User: The target is the DUF2442 domain-containing protein from Massilia, and the binder is a nanobody.

Target sequence: MDGIYFSCADVTSLSPHGFWLQCGEEELYLPFVEFPVFEHATIAQICRVRCVSTGRVYWPELDVDLTLEAIRNPMAYPRDSMNYDC

Starting nanobody, numbered straight along the chain: QVKLEESGGGSVQTGGSLRLTCAASGRTSGILAMGWFRQAPGKEREFVSGIRAVSGTTGYADSVKGRFTISRDNAKNTVDLQMNSLKPEDTAIYYCAALVWVTRSGRRTLENYWGQGTQVTVSS

Folding the sequences together gives this model.
């Protein structure tokens, strides 16, 4: 852990099927069927998310570390660099 | 580790067809998505097609829509790319790719794995 976190991501809503993550002007959906690491997590665990670098988010209580690109476009890997408005 | 092996490449005439297969082995239970990229000489590697492991949702680059079809065999951890109506512009090395859940330094994350590539050559 490099000790520096950027507060640029928030969980904005949850449902039994998944949750929404806001990063800048973009809202990304994480369905539990595609991201089962979250399926049995508590609301607090899901909501405790941090930016750890440009385009990367981390859930410390779940030890899950994801790029925004993997959430946005899992089928297009890798892609051209995209700047996120975080 | 996930290991990806491509097969089915070769040479065909314009208008011909080829079928590529990618076989995944190793820790395949964590595969979120698989797909194909290609790289022609002097060009950047580009997305061709992909398929999500759970939902089966497919995606295609505009340049191959209507000509290429991706499919997955759920039991065999294989992904096929049927390439029809091939053009000289489709000549490239085709790479299988997988997006896989892994653990790095105690954290669960998604990483890309790549095959070694298979050559596709389409002659005039």
């Amino acid at each position: 852990m490099d000790g520096i976190y950027f507060s640029c991501a928030d969980v904005t809503s949850l449902s039994p099927h998944g949750f929404w993550l806001q990063c800048g002007e973009e809202e990304l959906y994480l369905p539990f069927v595609e991201f089962p690491v979250f399926e049995h997590a508590t609301i607090a665990q899901i909501c405790r998310v941090r930016c750890v670098s440009t385009g990367r988010v981390y859930w410390p209580e779940l030890d899950v570390d994801l790029t925004l690109e993997a959430i946005r476009n899992p089928m297009a890997y890798p892609r051209d660099s995209m700047n996120y408005d975080c | 580790q996930v290991k990806l092996e491509e097969s089915g490449g070769g040479s065909v005439q314009t208008g011909g067809s080829l079928r590529l297969t990618c076989a995944a082995s190793g820790r395949t239970s964590g595969i979120l998505a698989m797909g194909w990229f290609r790289q022609a000489p002097g060009k950047e590697r580009e997305f061709v097609s992909g398929i999500r492991a759970v939902s089966g949702t497919t995606g295609y680059a505009d340049s191959v829509k209507g000509r290429f079809t991706i499919s997955r065999d759920n039991a065999k951890n294989t992904v096929d790319l049927q390439m029809n109506s091939l053009k000289p512009e489709d000549t490239a090395i085709y790479y299988c790719a997988a997006l896989v859940w892994v653990t790095r330094s105690g954290r669960r994350t998604l990483e890309n794995y790549w095959g070694q590539g298979t050559q596709v050559t389409v002659s005039s």

Everything here, structures and outcomes alike, is computed by a structure prediction model; no experiment has confirmed any of it.

I'm curious whether changing G to W at position 50 together with L to S at position 110 is predicted to leave the target bound more firmly than the starting design does. G50, in CDR2, only grazes the target's M75, while L110, in CDR3, rests against the target's L66 and A70.

Reply: No, far less firmly by prediction, so the starting design stays the best so far. The model no longer places either new side chain with confidence. S110 is small and polar where L110 met greasy target residues, which may contribute, but W50 arrives in the same step and the blame can't be divided.

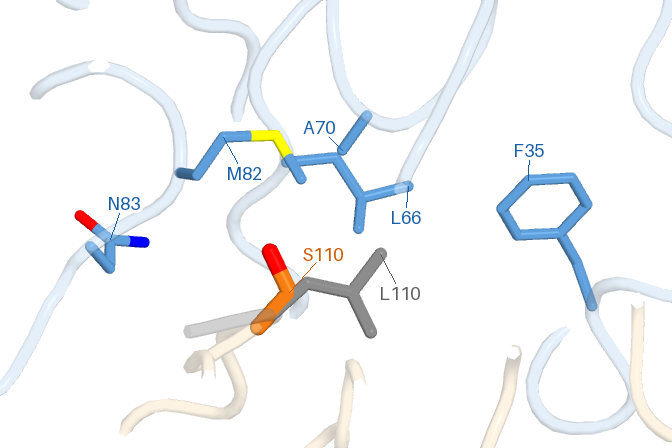
L to S at position 110, with the old side chain in gray, the new one in orange and target residues including F35, L66 and A70 in blue. Each close-up shows one of several predicted models, with close polar atoms joined by dashes; some don't hold up in repeat predictions, and the text doesn't count them.

User: Does L to Q at position 110, made alone, improve predicted binding? The starting residue is the same L110, against the target's L66 and A70.

Reply: No, it makes predicted binding much worse, and the edit is dropped. Again there is no trustworthy placement to read contacts from. With nothing else changed, the loss belongs to this edit. Q is similar in length to L but polar, so the likely problem is putting an amide against the nonpolar side chains of the target's L66 and A70.

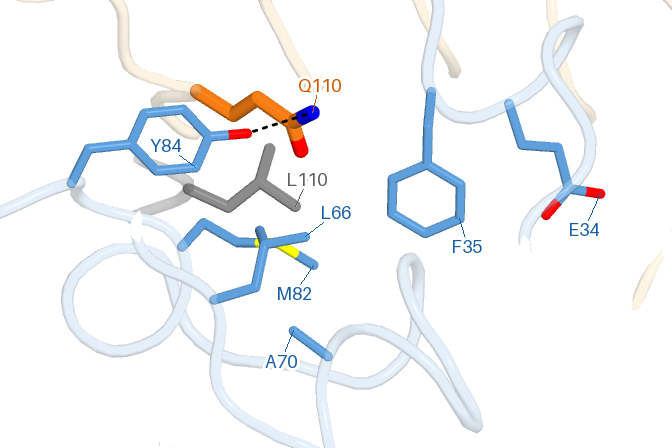
L to Q at position 110, near the target's F35, L66 and A70.

User: Does the variant with S to N at position 55 and W to K at position 101 still hold onto the target as well, by prediction? S55, in CDR2, hydrogen-bonds to the target's E34. W101, in CDR3, lies against the target's F35, V37, V64 and L66.

Reply: No, it is expected to hold on far less well, and neither edit is kept. The predicted interface loses its definition at both positions. K101 would bring a positive charge to a nonpolar patch that W101 covered with a broad aromatic ring, a plausible cause, though N55 could share in the loss.

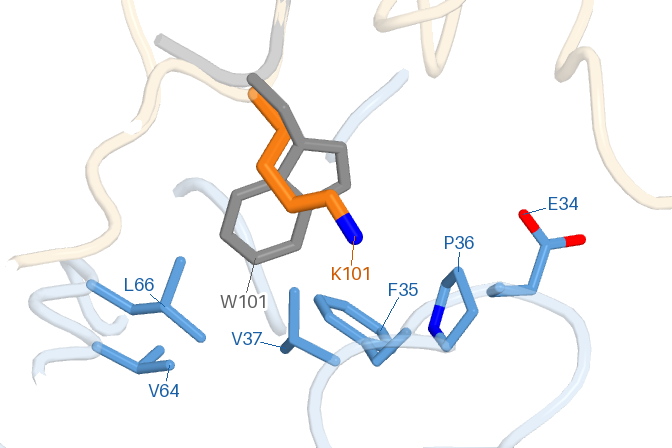
W to K at position 101, laid onto the earlier design's pose, near the target's F35, V37, V64 and L66.

User: Is the variant with T to G at position 57 and E to D at position 111 predicted to be worse at binding than the best design so far? T57, in CDR2, just brushes the target's M75, and E111, in CDR3, has no lasting contact with the target.

Reply: No, it's better, and both edits carry forward. G57 still only brushes M75, and D111 still touches nothing steadily. The new contacts appear elsewhere: V54 now meets the target's V33, and the side chain of W101 hydrogen-bonds to the backbone of the target's E34. The edited residues' own contacts don't explain the gain, and which edit matters is unknown.

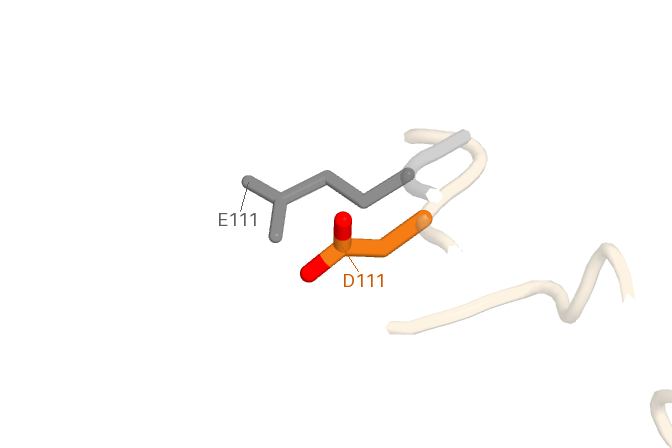
E to D at position 111, with no target residue close enough to be drawn.

User: Is the pair W to V at position 101 and R to Y at position 108 likely to make the binder stickier toward the target? W101 lies against the target's F35, V37 and L66 and bonds to E34's backbone. R108, also in CDR3, rests on the target's V37 and V64, its side chain bonds to L62's backbone, and its own backbone pairs with D63 and D65.

Reply: Likely much less sticky, according to the model, so the best design so far is unchanged. Neither replacement is placed reliably. V101 is nonpolar like W101 but far smaller, so it probably covers less of the target's greasy patch. Y108 changes at the same time, so its share remains open.

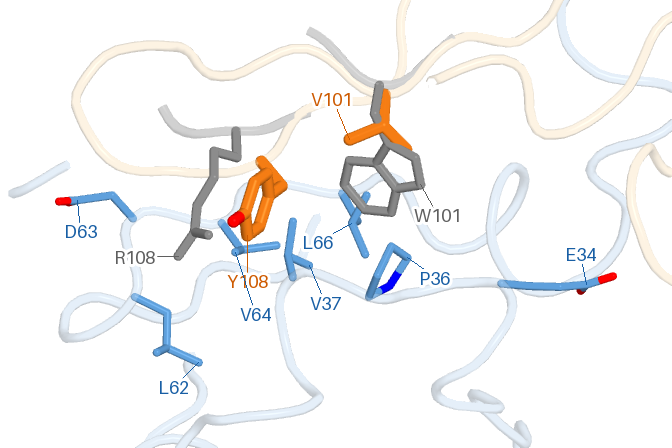
W to V at position 101 and R to Y at position 108, laid onto the earlier design's pose, near the target's V37, L62, D63, V64 and L66.

User: Gain, loss or no change in predicted binding from A to K at position 33 with G to L at position 59? A33, in CDR1, sits against the target's P74 and M75; G59, in CDR2, merely grazes M75.

Reply: Loss, and a large one; both edits are discarded. The prediction offers no dependable contacts for K33 or L59. A33 is small and uncharged beside two nonpolar target residues, so a long, charged K is a poor match there. That is an inference, and L59 may be just as responsible.

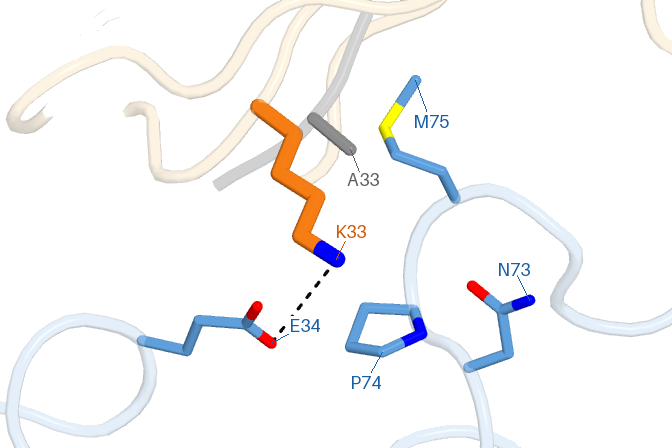
A to K at position 33, near the target's E34, P74 and M75.

User: I'd like to know whether G to N at position 57 plus G to I at position 59 is predicted to leave the target bound more firmly than the best design so far does. Both glycines just brush the target's M75.

Reply: No, far less firmly, and the glycines stay. N57 loses its slight contact, I59 shifts to graze the target's N73, and the neighboring R52 no longer rests on M75. The bulkier side chains may disturb this part of CDR2, but the two edits can't be told apart.

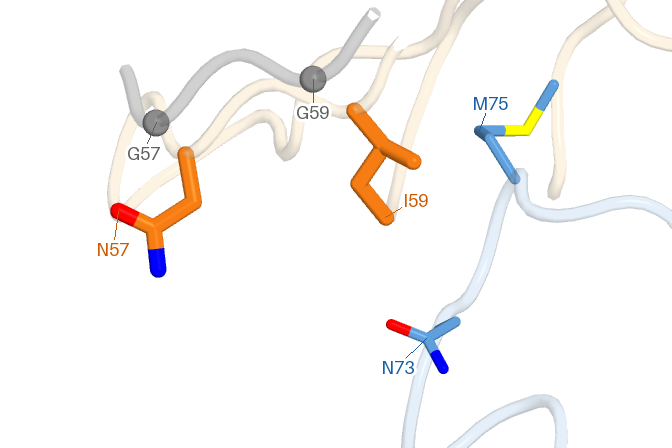
G to N at position 57 and G to I at position 59, near the target's N73 and M75.

User: Does W to H at position 101 along with N to V at position 112 improve predicted binding? W101 has the contacts described before, with F35, V37, L66 and E34's backbone. N112, in CDR3, lies against the target's Y77 and P78.

Reply: No, it makes predicted binding much worse, and the best design so far keeps W101 and N112. The model can't settle either new residue. H101 is aromatic, yet smaller and more polar than W, so it likely suits the nonpolar patch less well. V112 may also play a part.

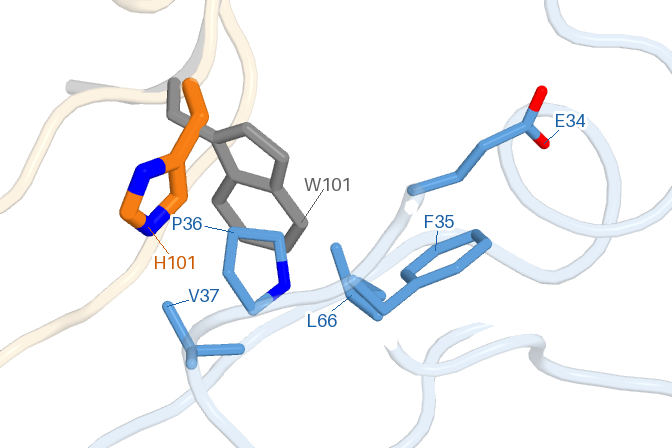
W to H at position 101, laid onto the earlier design's pose, near the target's E34, F35, V37 and L66.

User: Does the variant with G to S at position 59 and T to S at position 109 still hold onto the target as well, by prediction? G59 grazes the target's M75. T109, in CDR3, rests on the target's D65, and its side chain hydrogen-bonds to D65's backbone.

Reply: No, it is modelled as holding on far less well, and it is set aside. S59 still grazes M75 and S109 still rests on D65, but the bond from position 109 is gone, as is W101's bond to E34's backbone. F37 picks up the target's Y77. Those lost bonds fit the direction of the result, though not clearly its size, and neither edit can be singled out.

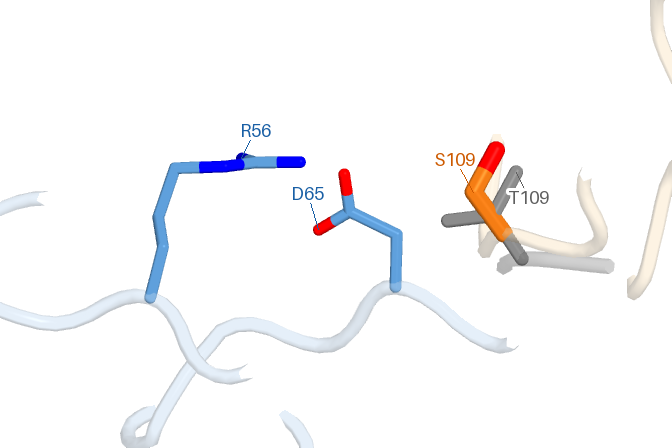
T to S at position 109, near the target's D65.

User: Is the variant with only T to V at position 109 predicted to be worse at binding than the best design so far? T109 has the same contacts with the target's D65 as before.

Reply: Yes, worse, so T109 remains. V109 still lies against D65, but its side chain can't hydrogen-bond, so that link disappears. R52's salt bridge with the target's E34 and W101's bond to E34's backbone vanish too. Lost polar contacts are a reasonable explanation, and this time the edit stands alone.

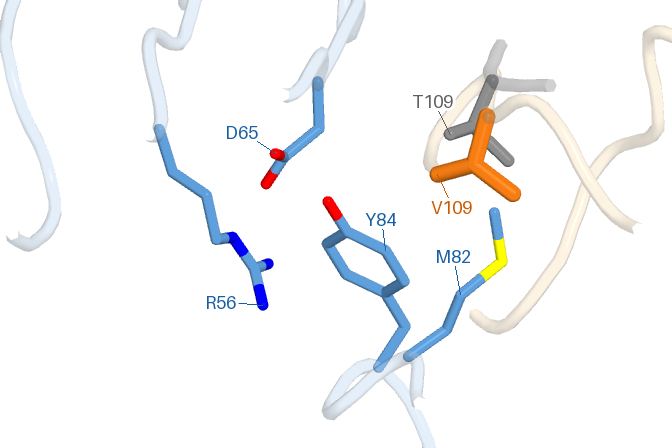
T to V at position 109, near the target's D65.

User: Is R to T at position 108 combined with N to P at position 112 likely to make the binder stickier toward the target? R108 touches the target's V37 and V64, bonds through its side chain to L62's backbone, and pairs backbone to backbone with D63 and D65. N112 lies against Y77 and P78.

Reply: Likely stickier, by prediction, and both edits are carried forward. T108 keeps the backbone pairing and V37 but gives up V64 and the L62 bond. P112 keeps Y77 only. Meanwhile L99 reaches the target's A70, and R107 gains contact with D63, including a backbone hydrogen bond; T109 loses its bond to D65's backbone. The added R107 contact with an acidic residue may help, but the edits' separate effects are unknown.

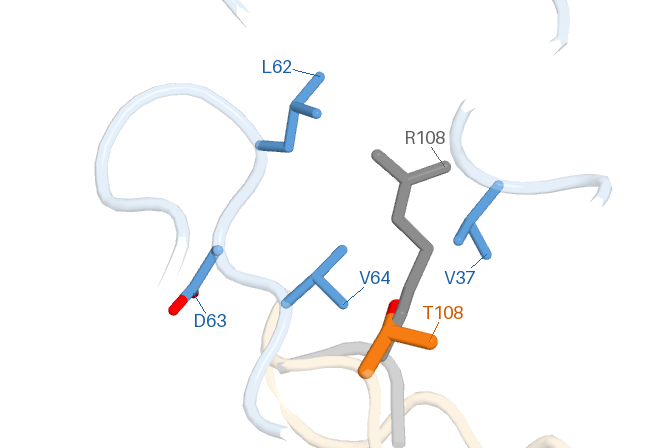
R to T at position 108, near the target's V37, L62, D63 and V64.

User: Gain, loss or no change in predicted binding from L to Y at position 32 with T to Y at position 108? L32, in CDR1, rests on the target's E34 and P74. T108 rests on V37 and pairs through its backbone with D63 and D65.

Reply: Loss, a large one, and both edits are rejected. Neither tyrosine gets a believable placement. Both are much bulkier than what they replace, so crowding is possible. Y108 has now appeared in two failing pairs, but never by itself.

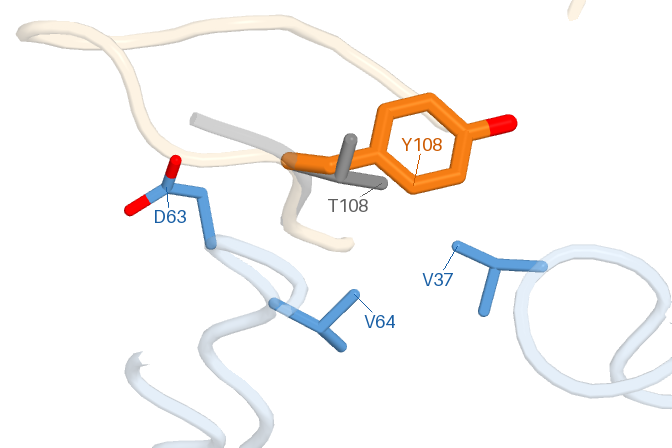
T to Y at position 108, near the target's V37, D63 and V64.

User: I wonder whether S to T at position 55 is predicted to leave the target bound more firmly than the best design so far does. In the current model S55 only skims the target's E34.

Reply: Yes, more firmly, and T55 joins the best design so far. It now rests properly against E34. T keeps the hydroxyl of S and adds a methyl group, and that little extra surface probably accounts for the fuller contact.

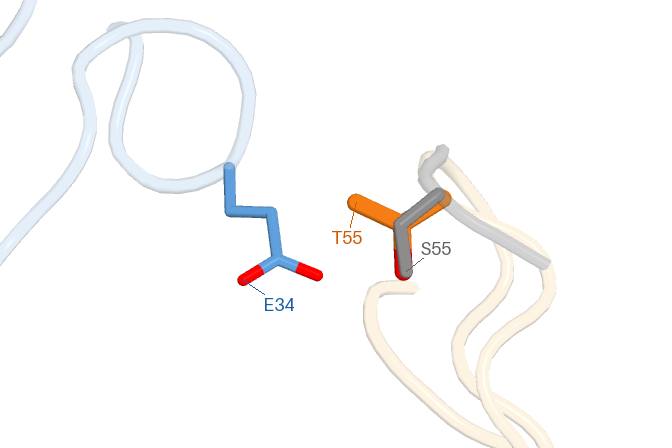
S to T at position 55, near the target's E34.

User: Does L to F at position 99 improve predicted binding? L99, in CDR3, lies against the target's A70, P74 and Y77.

Reply: No, it makes predicted binding much worse, and L99 is retained. F99 keeps P74 and finds M75 but leaves A70 and Y77. Around it, R52 loses M75, V54 loses E34 and L110 loses L66, while T55 gains a hydrogen bond to E34. The larger, flat ring probably fits this spot less well than L and unsettles its neighbors.

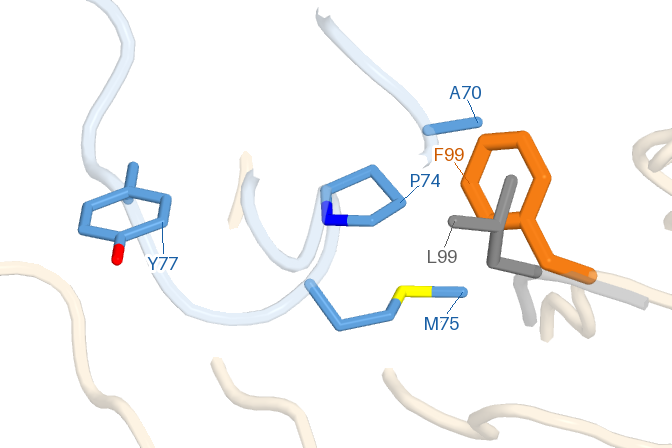
L to F at position 99, near the target's A70, P74, M75 and Y77.

User: Does the variant with R to M at position 52 and P to F at position 112 still hold onto the target as well, by prediction? R52, in CDR2, forms a salt bridge with the target's E34 and rests on P74 and M75. P112 touches P78.

Reply: No, it is expected to hold on far less well, so R52 and P112 stay. M52 covers the same three target residues but, being uncharged, can't form the salt bridge. F112 touches both Y77 and P78, yet A33 loses P74 and M75, and L32 loses P74. The missing charge pair is a likely factor, with F112's share unresolved.

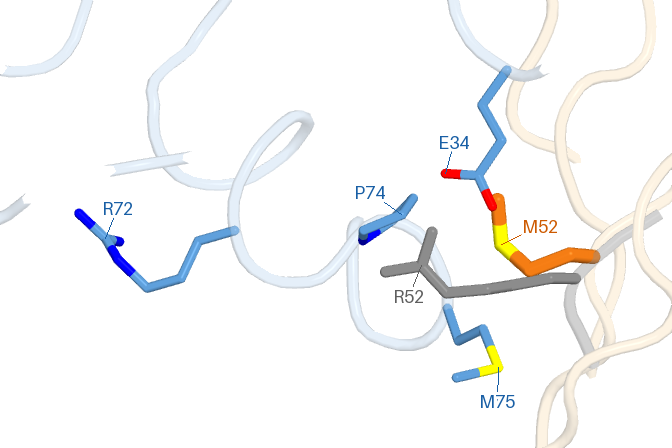
R to M at position 52, near the target's E34, P74 and M75.

User: Is the variant with L to I at position 32 and T to V at position 58 predicted to be worse at binding than the best design so far? L32 rests on the target's E34 and P74, and T58, in CDR2, brushes M75.

Reply: Yes, worse, and neither edit is adopted. I32 only skims E34 and loses P74, while V58 brushes M75 as T58 did. The branched shape of I may reach this surface less well than L, but V58 can't be ruled out.

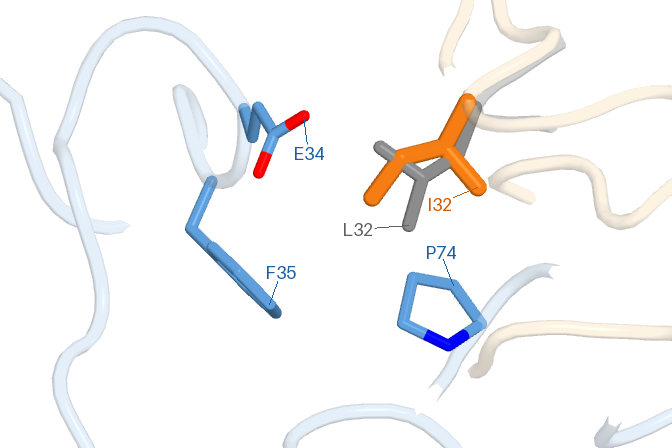
L to I at position 32, near the target's E34, F35 and P74.

User: Is T to N at position 109 likely to make the binder stickier toward the target? In the current model T109 rests on the target's D65, without the earlier side-chain bond.

Reply: Likely less sticky, by prediction, so T109 stays. N109 still rests on D65, and the only listed loss is T108's contact with the target's V64. The contacts don't fully explain the drop.

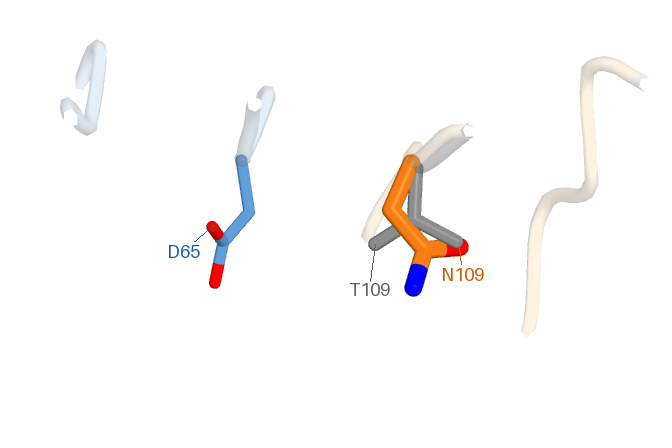
T to N at position 109, near the target's D65.

User: Which design is best overall, and how does it compare with the start?

Reply: The best carries T55, G57, T108, D111 and P112, and is predicted to bind far better than the start, with a confidently modelled interface.

Final nanobody: QVKLEESGGGSVQTGGSLRLTCAASGRTSGILAMGWFRQAPGKEREFVSGIRAVTGGTGYADSVKGRFTISRDNAKNTVDLQMNSLKPEDTAIYYCAALVWVTRSGRTTLDPYWGQGTQVTVSS

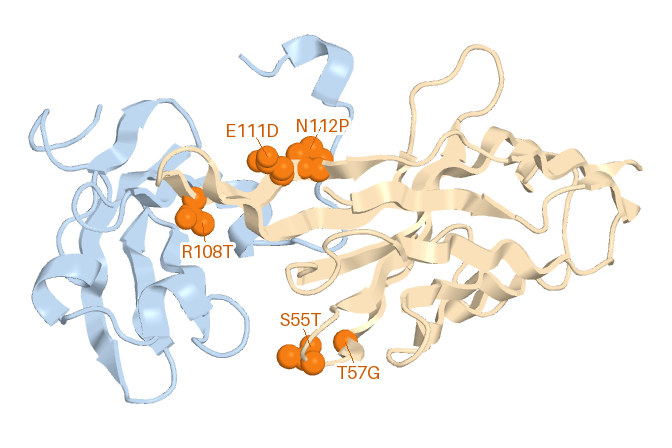
The whole final complex, with the target in pale blue, the binder in pale orange and the side chains that differ from the start as orange spheres.

User: So what does this target want from a binder?

Reply: The predictions favor a nonpolar CDR3 core. W101 covers the target's F35, V37 and L66, and K, V and H there all sit in heavily losing variants, though always beside a second edit. L110 belongs against L66 and A70; Q alone is very costly. L99 suits A70, P74 and Y77 better than the larger F does.

Around the target's acidic residues, the predictions favor polar or charged partners: R52 in a salt bridge with E34, T55 against E34, and R107 with D63 and D65. R52 was tested only in a pair, and R107 never. T109 beside D65 is best left alone, since V and N each do worse by themselves, and a lost hydrogen bond can't explain both.

L32 and the small A33 suit the edge near P74, though their replacements were tested only in pairs. T108 and P112 arrived together in a gain; Y108, V112 and F112 appear only in losing pairs. G59 also deserves caution: L, I and S all came with large losses, each alongside another edit. The predictions therefore advise against polar or charged side chains in the greasy patch, and against extra bulk where the fit is already close.